# Mutating an antibody against a bacterial cyclic nucleotide-binding domain

The target is a cyclic nucleotide-binding domain-containing protein from bacteria.

Target sequence: MLEADYLQKSDEILQNLREIPLLKSFDEKDLQGLSRMSAIKRYEQGEFIIDEKFQDNWIYFLISGLVRITKGGKEIRVLRRRGDIFGEMSVIDDSTRSASAYAIDETVCLAMNTSRIDKLLGNEKFAFYSILYKSFAETLAERLRSTTKELVEAKGKIEQLQFELDQLKSDR

Starting antibody Fv, numbered sequentially along each chain: VH: EVKLVESGGGLVQPGGSLSLSCAASGFTLSDYYMTWVRQPPGKALEWLALIVEFSGTETTEYSASVKGRFTISRDNSQSILYLQMNALRAEDSATYYCTRGTDGSNIMEYWGQGTTLTVSS VL: DIQMTQSPASLSVSVGETVTITCRATKNIFNSLAWYQQKQGRSPQLLVYAANVLEDGVPSRFSGSGSGTQFSLRINSLQSEDFGNYYCQHHKVNTATFGGGTKLEIK

A model of the two together, with the target as the first chain:
Amino acid sequence: MLEADYLQKSDEILQNLREIPLLKSFDEKDLQGLSRMSAIKRYEQGEFIIDEKFQDNWIYFLISGLVRITKGGKEIRVLRRRGDIFGEMSVIDDSTRSASAYAIDETVCLAMNTSRIDKLLGNEKFAFYSILYKSFAETLAERLRSTTKELVEAKGKIEQLQFELDQLKSDR
Amino acid sequence: EVKLVESGGGLVQPGGSLSLSCAASGFTLSDYYMTWVRQPPGKALEWLALIVEFSGTETTEYSASVKGRFTISRDNSQSILYLQMNALRAEDSATYYCTRGTDGSNIMEYWGQGTTLTVSS
Amino acid sequence: DIQMTQSPASLSVSVGETVTITCRATKNIFNSLAWYQQKQGRSPQLLVYAANVLEDGVPSRFSGSGSGTQFSLRINSLQSEDFGNYYCQHHKVNTATFGGGTKLEIK
């Protein structure tokens, strides 16, 4: 019974890991390694996920819902896409300056326990950091594509306005 | 690029039936909240129905104005959302929009162009 | 169960003015509110979600505020392309309810 419950929870975690777009390139062996340090966490509307005053050792991937990130009472951003990562600074920068996170809507996260990384053998540690840094790279690449698209559109509008201005001047 | 295209609107007599389709592209249909919203000429938006899947479990919800008459469904393999409308009334005359929410909420990020239904004797 | 009440129903303003549209919920919806703009003959477009977060590509002259049961959409320095209808909507997980709309007319 306990072994069957563990296998059922492990299968649920693996299923959710496969649903994270940034993790789709990892094979089943690597995903099973990550599932052993992972949990599914559910939050009701308005519930804290991370309180900046009480740091935990979890990194979070958004599975569904909405998460607001705040620091010192100031709103930083809202996360709404499956696979959006938060709480990562406790791993990257061993600092207590994490932001707070709370559920705007009913929210489901996949959480990975960073405190277990230091106690595991090096291969599992490298797999975890590989996932983290690949996730960051893909997120930044997508943000760069979006910003580049906006820049190209803005430049085109500037050229159009300049042309229209030149036409008005020549009509004098 | 996310794209939603509604079709199937037209003229129908009171008491009749009609099925609307929404062809979706640029995303996996089953990953998101999908809804139907209508707007009678010159009037406000009215949410009609939603369909969403969490952990393999499909949930549908309907507004009171259409519950029992309308059925939302989807074909995930063809990426098509449907609205089956039965027992149509004059007040069902409207433009019908297909919308995509997020994968966790009813924030209607993308809207189709709409298809128009007229119920007239 | 949750109803959304918008005011005003219509508003006539000049280009360059600042307008505020309000939305009231019958129950606490925390920050789960979106605003949509619909220009004549067009589909609605998302402007704001989570009460105060601007959707990508929305001009910064738009801003949302409020929480709980009272919400506002503010448009600073109105442009001619801003006329049309505006709708609030709560986006709690299993329901969606729109406000009655606000028609913004250019004087």

All structures and binding effects here are predictions from computer-generated interfaces, not measurements.

## Heavy G104P

What would you expect heavy G104P to do to binding, if anything?

Result: It is predicted to weaken it. Heavy Gly104, in CDR-H3, only brushes target Ser64 and Gly65, yet with proline the model finds no reliable binding arrangement. The loop may need glycine's small size or backbone freedom, and proline offers neither.

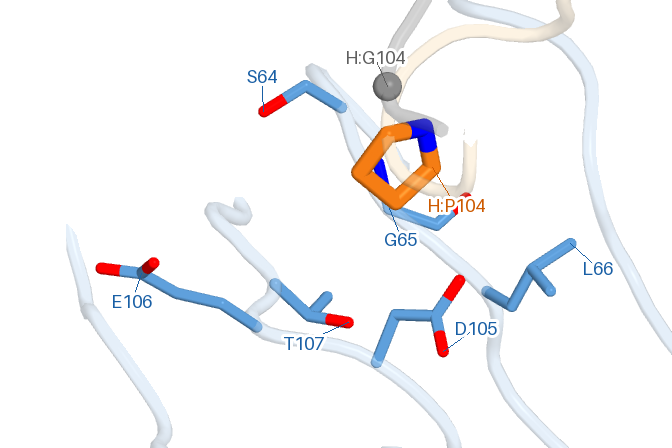
Heavy G104P overlaid on the earlier pose near target Ser64 and Gly65, with the old side chain gray, the new one orange and target residues blue. Only one of the repeated predictions is pictured each time, with dashes for its possible hydrogen bonds; the discussion ignores those that don't recur across predictions.

## Light S32R

Gain, loss or no change from light S32R?

Result: A predicted loss. Light Ser32, in CDR-L1, hydrogen bonds to target Gln45 and Asp105, while the arginine variant cannot be placed with confidence. Arginine could in principle pair with aspartate, but this spot seems to suit a short polar side chain.

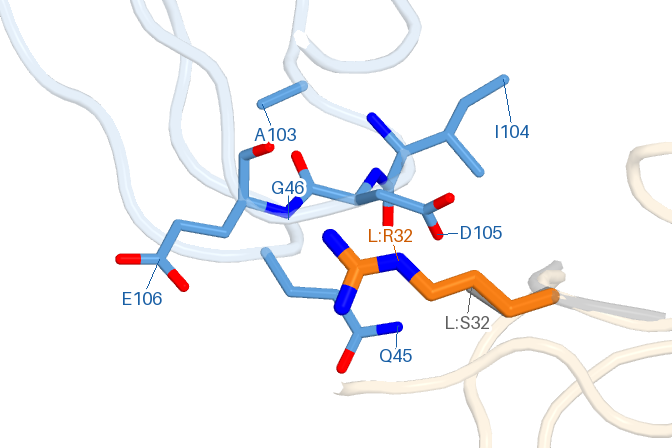
Light S32R overlaid on the earlier pose near target Gln45 and Asp105.

## Heavy T102D

Is it true that heavy T102D would boost affinity?

Result: False; predicted affinity goes down. Heavy Thr102, in CDR-H3, rests against target Arg80, and the aspartate variant yields no dependable complex. An acid beside an arginine looks attractive, but threonine's packing may matter more, especially as heavy Glu109 and light Glu55 already pair with that arginine.

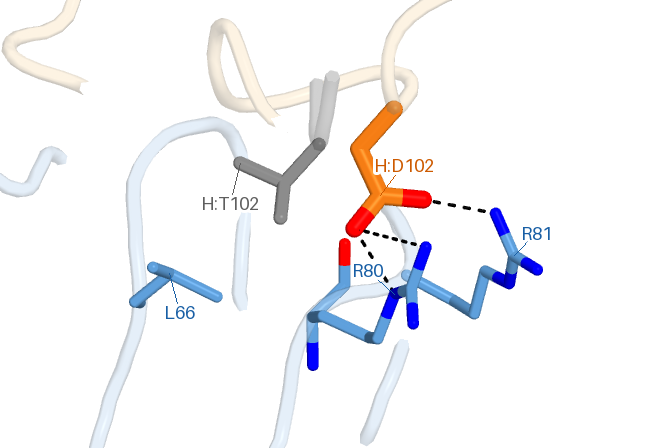
Heavy T102D with target Leu66, Arg80 and Arg81.

## Light Y49D

How would you rate light Y49D as a change to binding?

Result: Harmful, by prediction. Light Tyr49 is a framework residue that lies against target Val78 and Arg80. With aspartate, the docking becomes uncertain. A short, charged side chain probably cannot replace the broad surface of an aromatic ring.

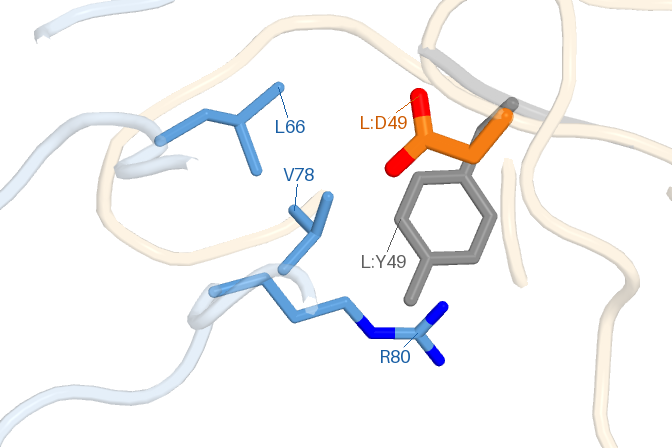
Light Y49D overlaid on the earlier pose near target Leu66, Val78 and Arg80.

## Light N52R

Should we worry that light N52R might wreck binding?

Result: Yes, binding is predicted to worsen. Light Asn52, in CDR-L2, hydrogen bonds to both target Arg68 and Glu75, and no convincing pose emerges with arginine. A neutral amide can serve both charges, whereas arginine may be too long and may repel Arg68.

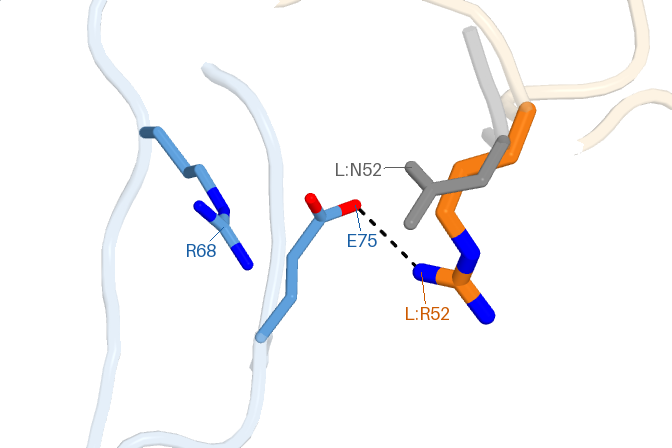
Light N52R with target Arg68 and Glu75.

## Light V93K

What effect on binding would you expect from light V93K?

Result: It is predicted to strengthen it. Light Val93, in CDR-L3, sits against target Glu106, and lysine keeps that contact while bringing a positive charge to an acidic patch. Elsewhere, heavy Ser105 gains a hydrogen bond to target Asp105. Either effect could contribute, and this variant becomes the running best.

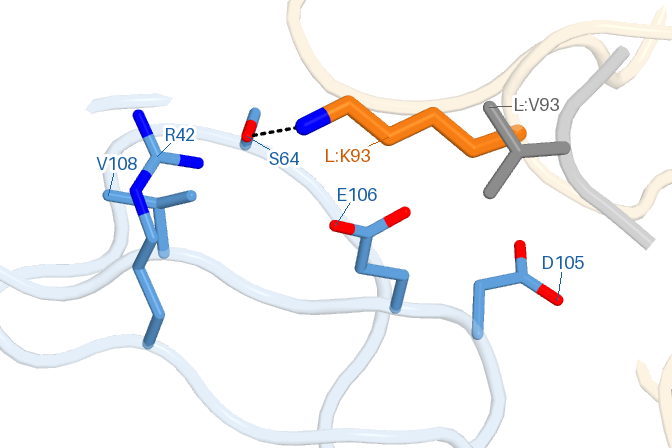
Light V93K with target Asp105, Glu106 and Val108.

## Heavy D103E

With light V93K in place, does heavy D103E bring a gain, a loss or no change?

Result: A predicted gain. Heavy Asp103, in CDR-H3, packs against target Arg82 and makes two hydrogen bonds with it. Glutamate keeps the packing and the bond from its own backbone, but trades the bond to Arg82's backbone for a salt bridge with target Arg81. The extra carbon probably supplies the reach. The running best now carries both mutations.

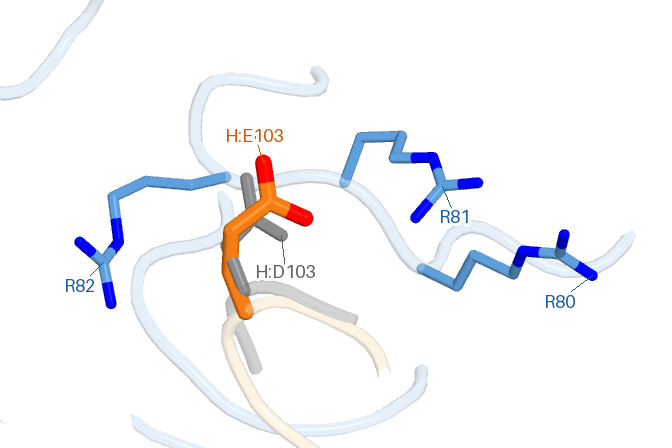
Heavy D103E with target Arg80, Arg81 and Arg82.

## Light F30G

True or false: would light F30G raise affinity?

Result: False; modelled affinity falls. Light Phe30, in CDR-L1, covers target Gln45, Gly46, Tyr102 and Ile104, while glycine only grazes Gln45. Light Ala50 picks up contact with target Ile104, and heavy Glu103 gains a hydrogen bond to the backbone of target Arg82, but these apparently cannot make up for the ring.

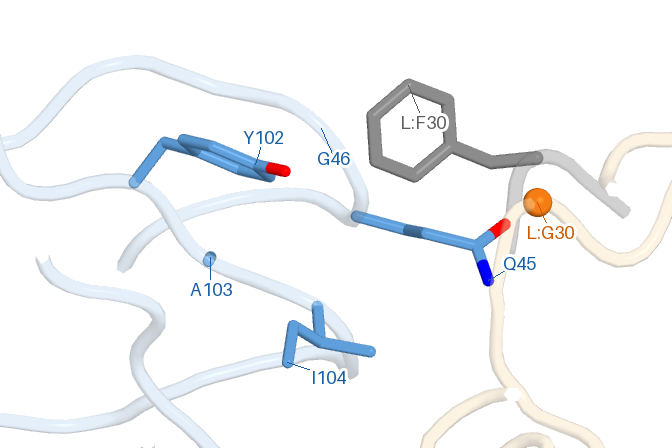
Light F30G with target Gln45, Gly46, Tyr102 and Ile104.

## Heavy S105D

How does heavy S105D rate as a modification?

Result: Very harmful, in the prediction. Heavy Ser105, in CDR-H3, hydrogen bonds to target Asp105, and the variant has no trustworthy bound structure. Replacing the hydroxyl with a carboxylate likely turns a hydrogen bond into repulsion between two acids.

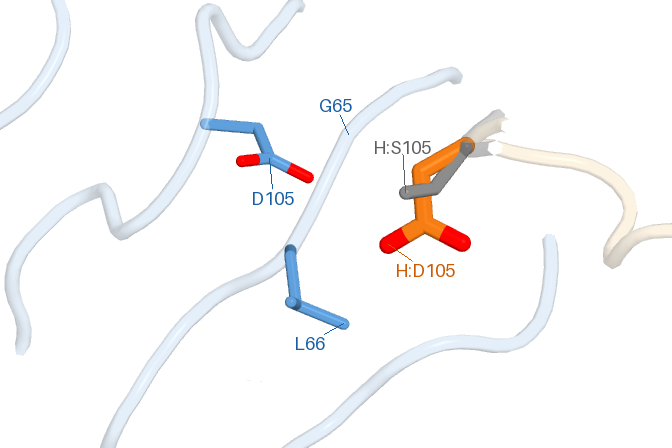
Heavy S105D overlaid on the earlier pose near target Gly65, Leu66 and Asp105.

## Heavy G104R

Is there reason to fear for binding with heavy G104R?

Result: Yes, it is predicted to get much worse. In the running best, heavy Gly104 makes a backbone-to-backbone hydrogen bond with target Gly65. Arginine, like proline earlier, leaves the pose unresolved. That two such different residues both do poorly suggests a tight approach or a backbone shape that favors glycine.

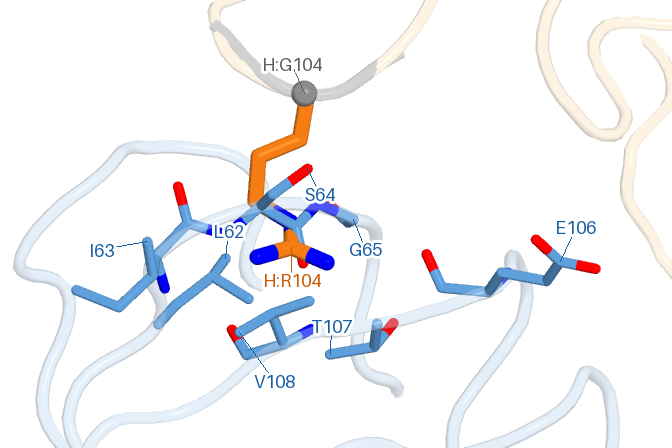
Heavy G104R overlaid on the earlier pose near target Ser64, Gly65 and Glu106.

## Heavy F54L

What, if anything, should heavy F54L do to binding strength?

Result: Next to nothing, by prediction. Heavy Phe54, in CDR-H2, leans on target Ser64, which the smaller leucine hardly reaches. Meanwhile, light Lys92 gains contact with target Gln45. The ring's contribution may be modest, or the new contact may offset its loss. The running best keeps phenylalanine.

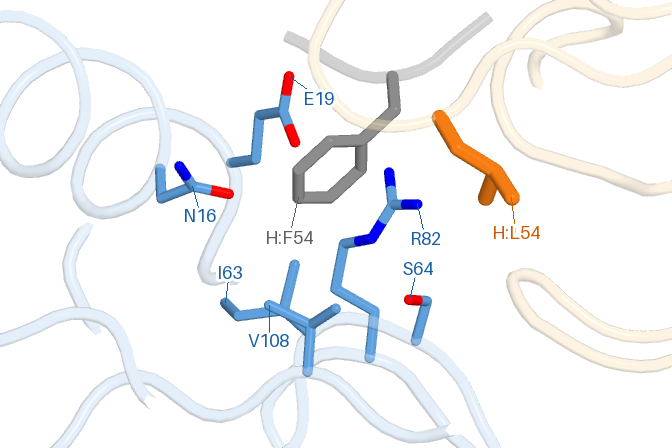
Heavy F54L with target Ile63, Ser64 and Val108.

## Heavy E109W

Gain, loss or no change with heavy E109W?

Result: A large predicted loss. Heavy Glu109, in CDR-H3, forms salt bridges with target Arg80 and Arg81, while tryptophan merely packs against Arg80. Heavy Glu103 also loses its bridge to Arg81, and heavy Ile107 loses contact with target Leu66. Heavy Arg100 no longer sits near the like-charged Arg81, but that relief seems minor beside the lost charge pairs.

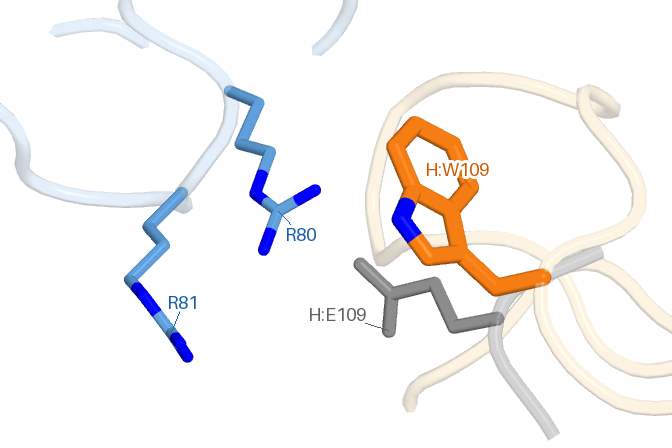
Heavy E109W with target Arg80 and Arg81.

## Light S32G

Would it be true to say that light S32G boosts affinity?

Result: False; computed affinity drops. In the running best, light Ser32 hydrogen bonds to target Gln45, Asp105 and the backbone of Ile104. Glycine only skims all three, and light Phe30 loses its contact with Ile104. Since arginine also fares worse here, the position seems to need both compactness and a hydrogen-bonding group.

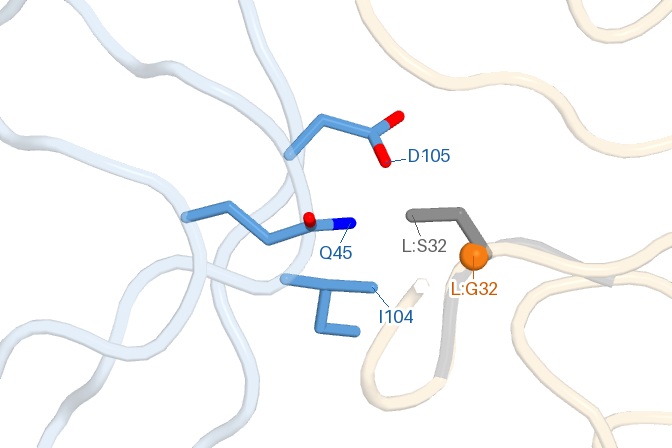
Light S32G with target Gln45, Ile104 and Asp105.

## Heavy R100K

What rating would you give heavy R100K?

Result: Harmful, according to the model. Heavy Arg100, in CDR-H3, lies close to target Arg81, and lysine preserves that like-charge pairing. The visible difference is that heavy Glu103 loses its salt bridge to Arg81. Heavy Arg100 may help organize the loop, though the contacts do not show how.

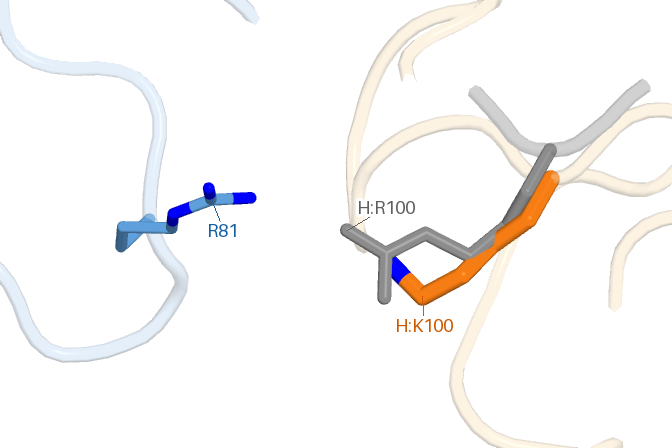
Heavy R100K with target Arg81.

## Light N31E

Should we be concerned that light N31E might spoil binding?

Result: No, it is predicted to enhance it. Light Asn31, in CDR-L1, makes only glancing contact with target Arg68, Tyr102 and Ile104. Glutamate forms a salt bridge with Arg68, and both hydrogen bonds to and packs against Tyr102, plausibly thanks to its added length and charge. Heavy Phe54 also gains contact with target Val108, as does light Lys92 with target Gln45. The mutation joins the running best.

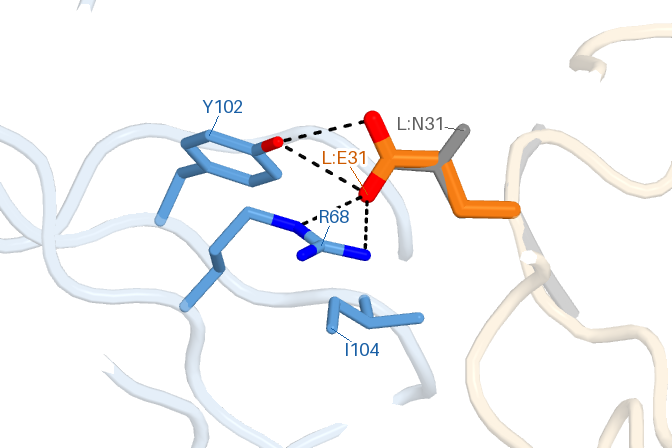
Light N31E with target Arg68, Tyr102 and Ile104.

## The overall best design

The best design is heavy D103E + light N31E + light V93K. It is predicted to bind far better than the starting antibody, with a confidently modelled interface in which light Lys93 also forms a salt bridge with target Glu106.

Final sequence: VH: EVKLVESGGGLVQPGGSLSLSCAASGFTLSDYYMTWVRQPPGKALEWLALIVEFSGTETTEYSASVKGRFTISRDNSQSILYLQMNALRAEDSATYYCTRGTEGSNIMEYWGQGTTLTVSS VL: DIQMTQSPASLSVSVGETVTITCRATKNIFESLAWYQQKQGRSPQLLVYAANVLEDGVPSRFSGSGSGTQFSLRINSLQSEDFGNYYCQHHKKNTATFGGGTKLEIK

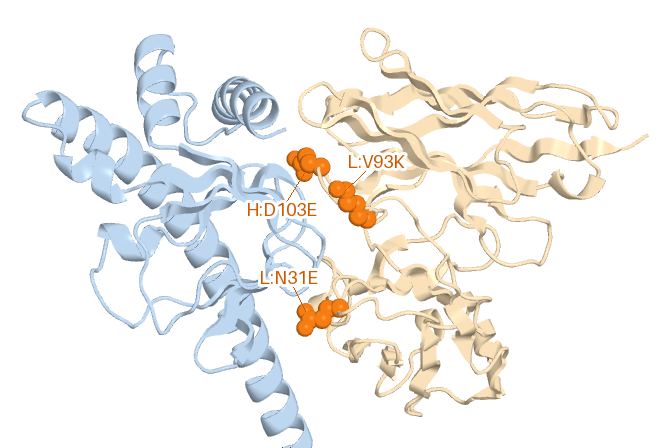
The whole final complex, with the target pale blue, the antibody pale orange and side chains that differ from the start as orange spheres.

## What this target wants

The predictions favor acids with enough reach for the target's arginines: glutamate at heavy 103 for Arg81, at heavy 109 for Arg80 and Arg81, and at light 31 for Arg68. An acid is not welcome everywhere, however, as aspartate beside Arg80 does worse than heavy Thr102 or light Tyr49.

Around the target's acidic Asp105 and Glu106, the model prefers serine hydroxyls at light 32 and heavy 105, and lysine at light 93. Neutral light Asn52 suits the mixed charges of target Arg68 and Glu75. The rings of light Phe30 and Tyr49 appear to carry important packing, while heavy 54 tolerates leucine.

The changes to avoid, on these predictions, are replacing heavy Gly104, putting an acid against target Asp105, forcing arginine into the small polar sites, and giving up those light-chain rings or the charge of heavy Glu109. Heavy Arg100 is also favored over lysine, even with a target arginine close by.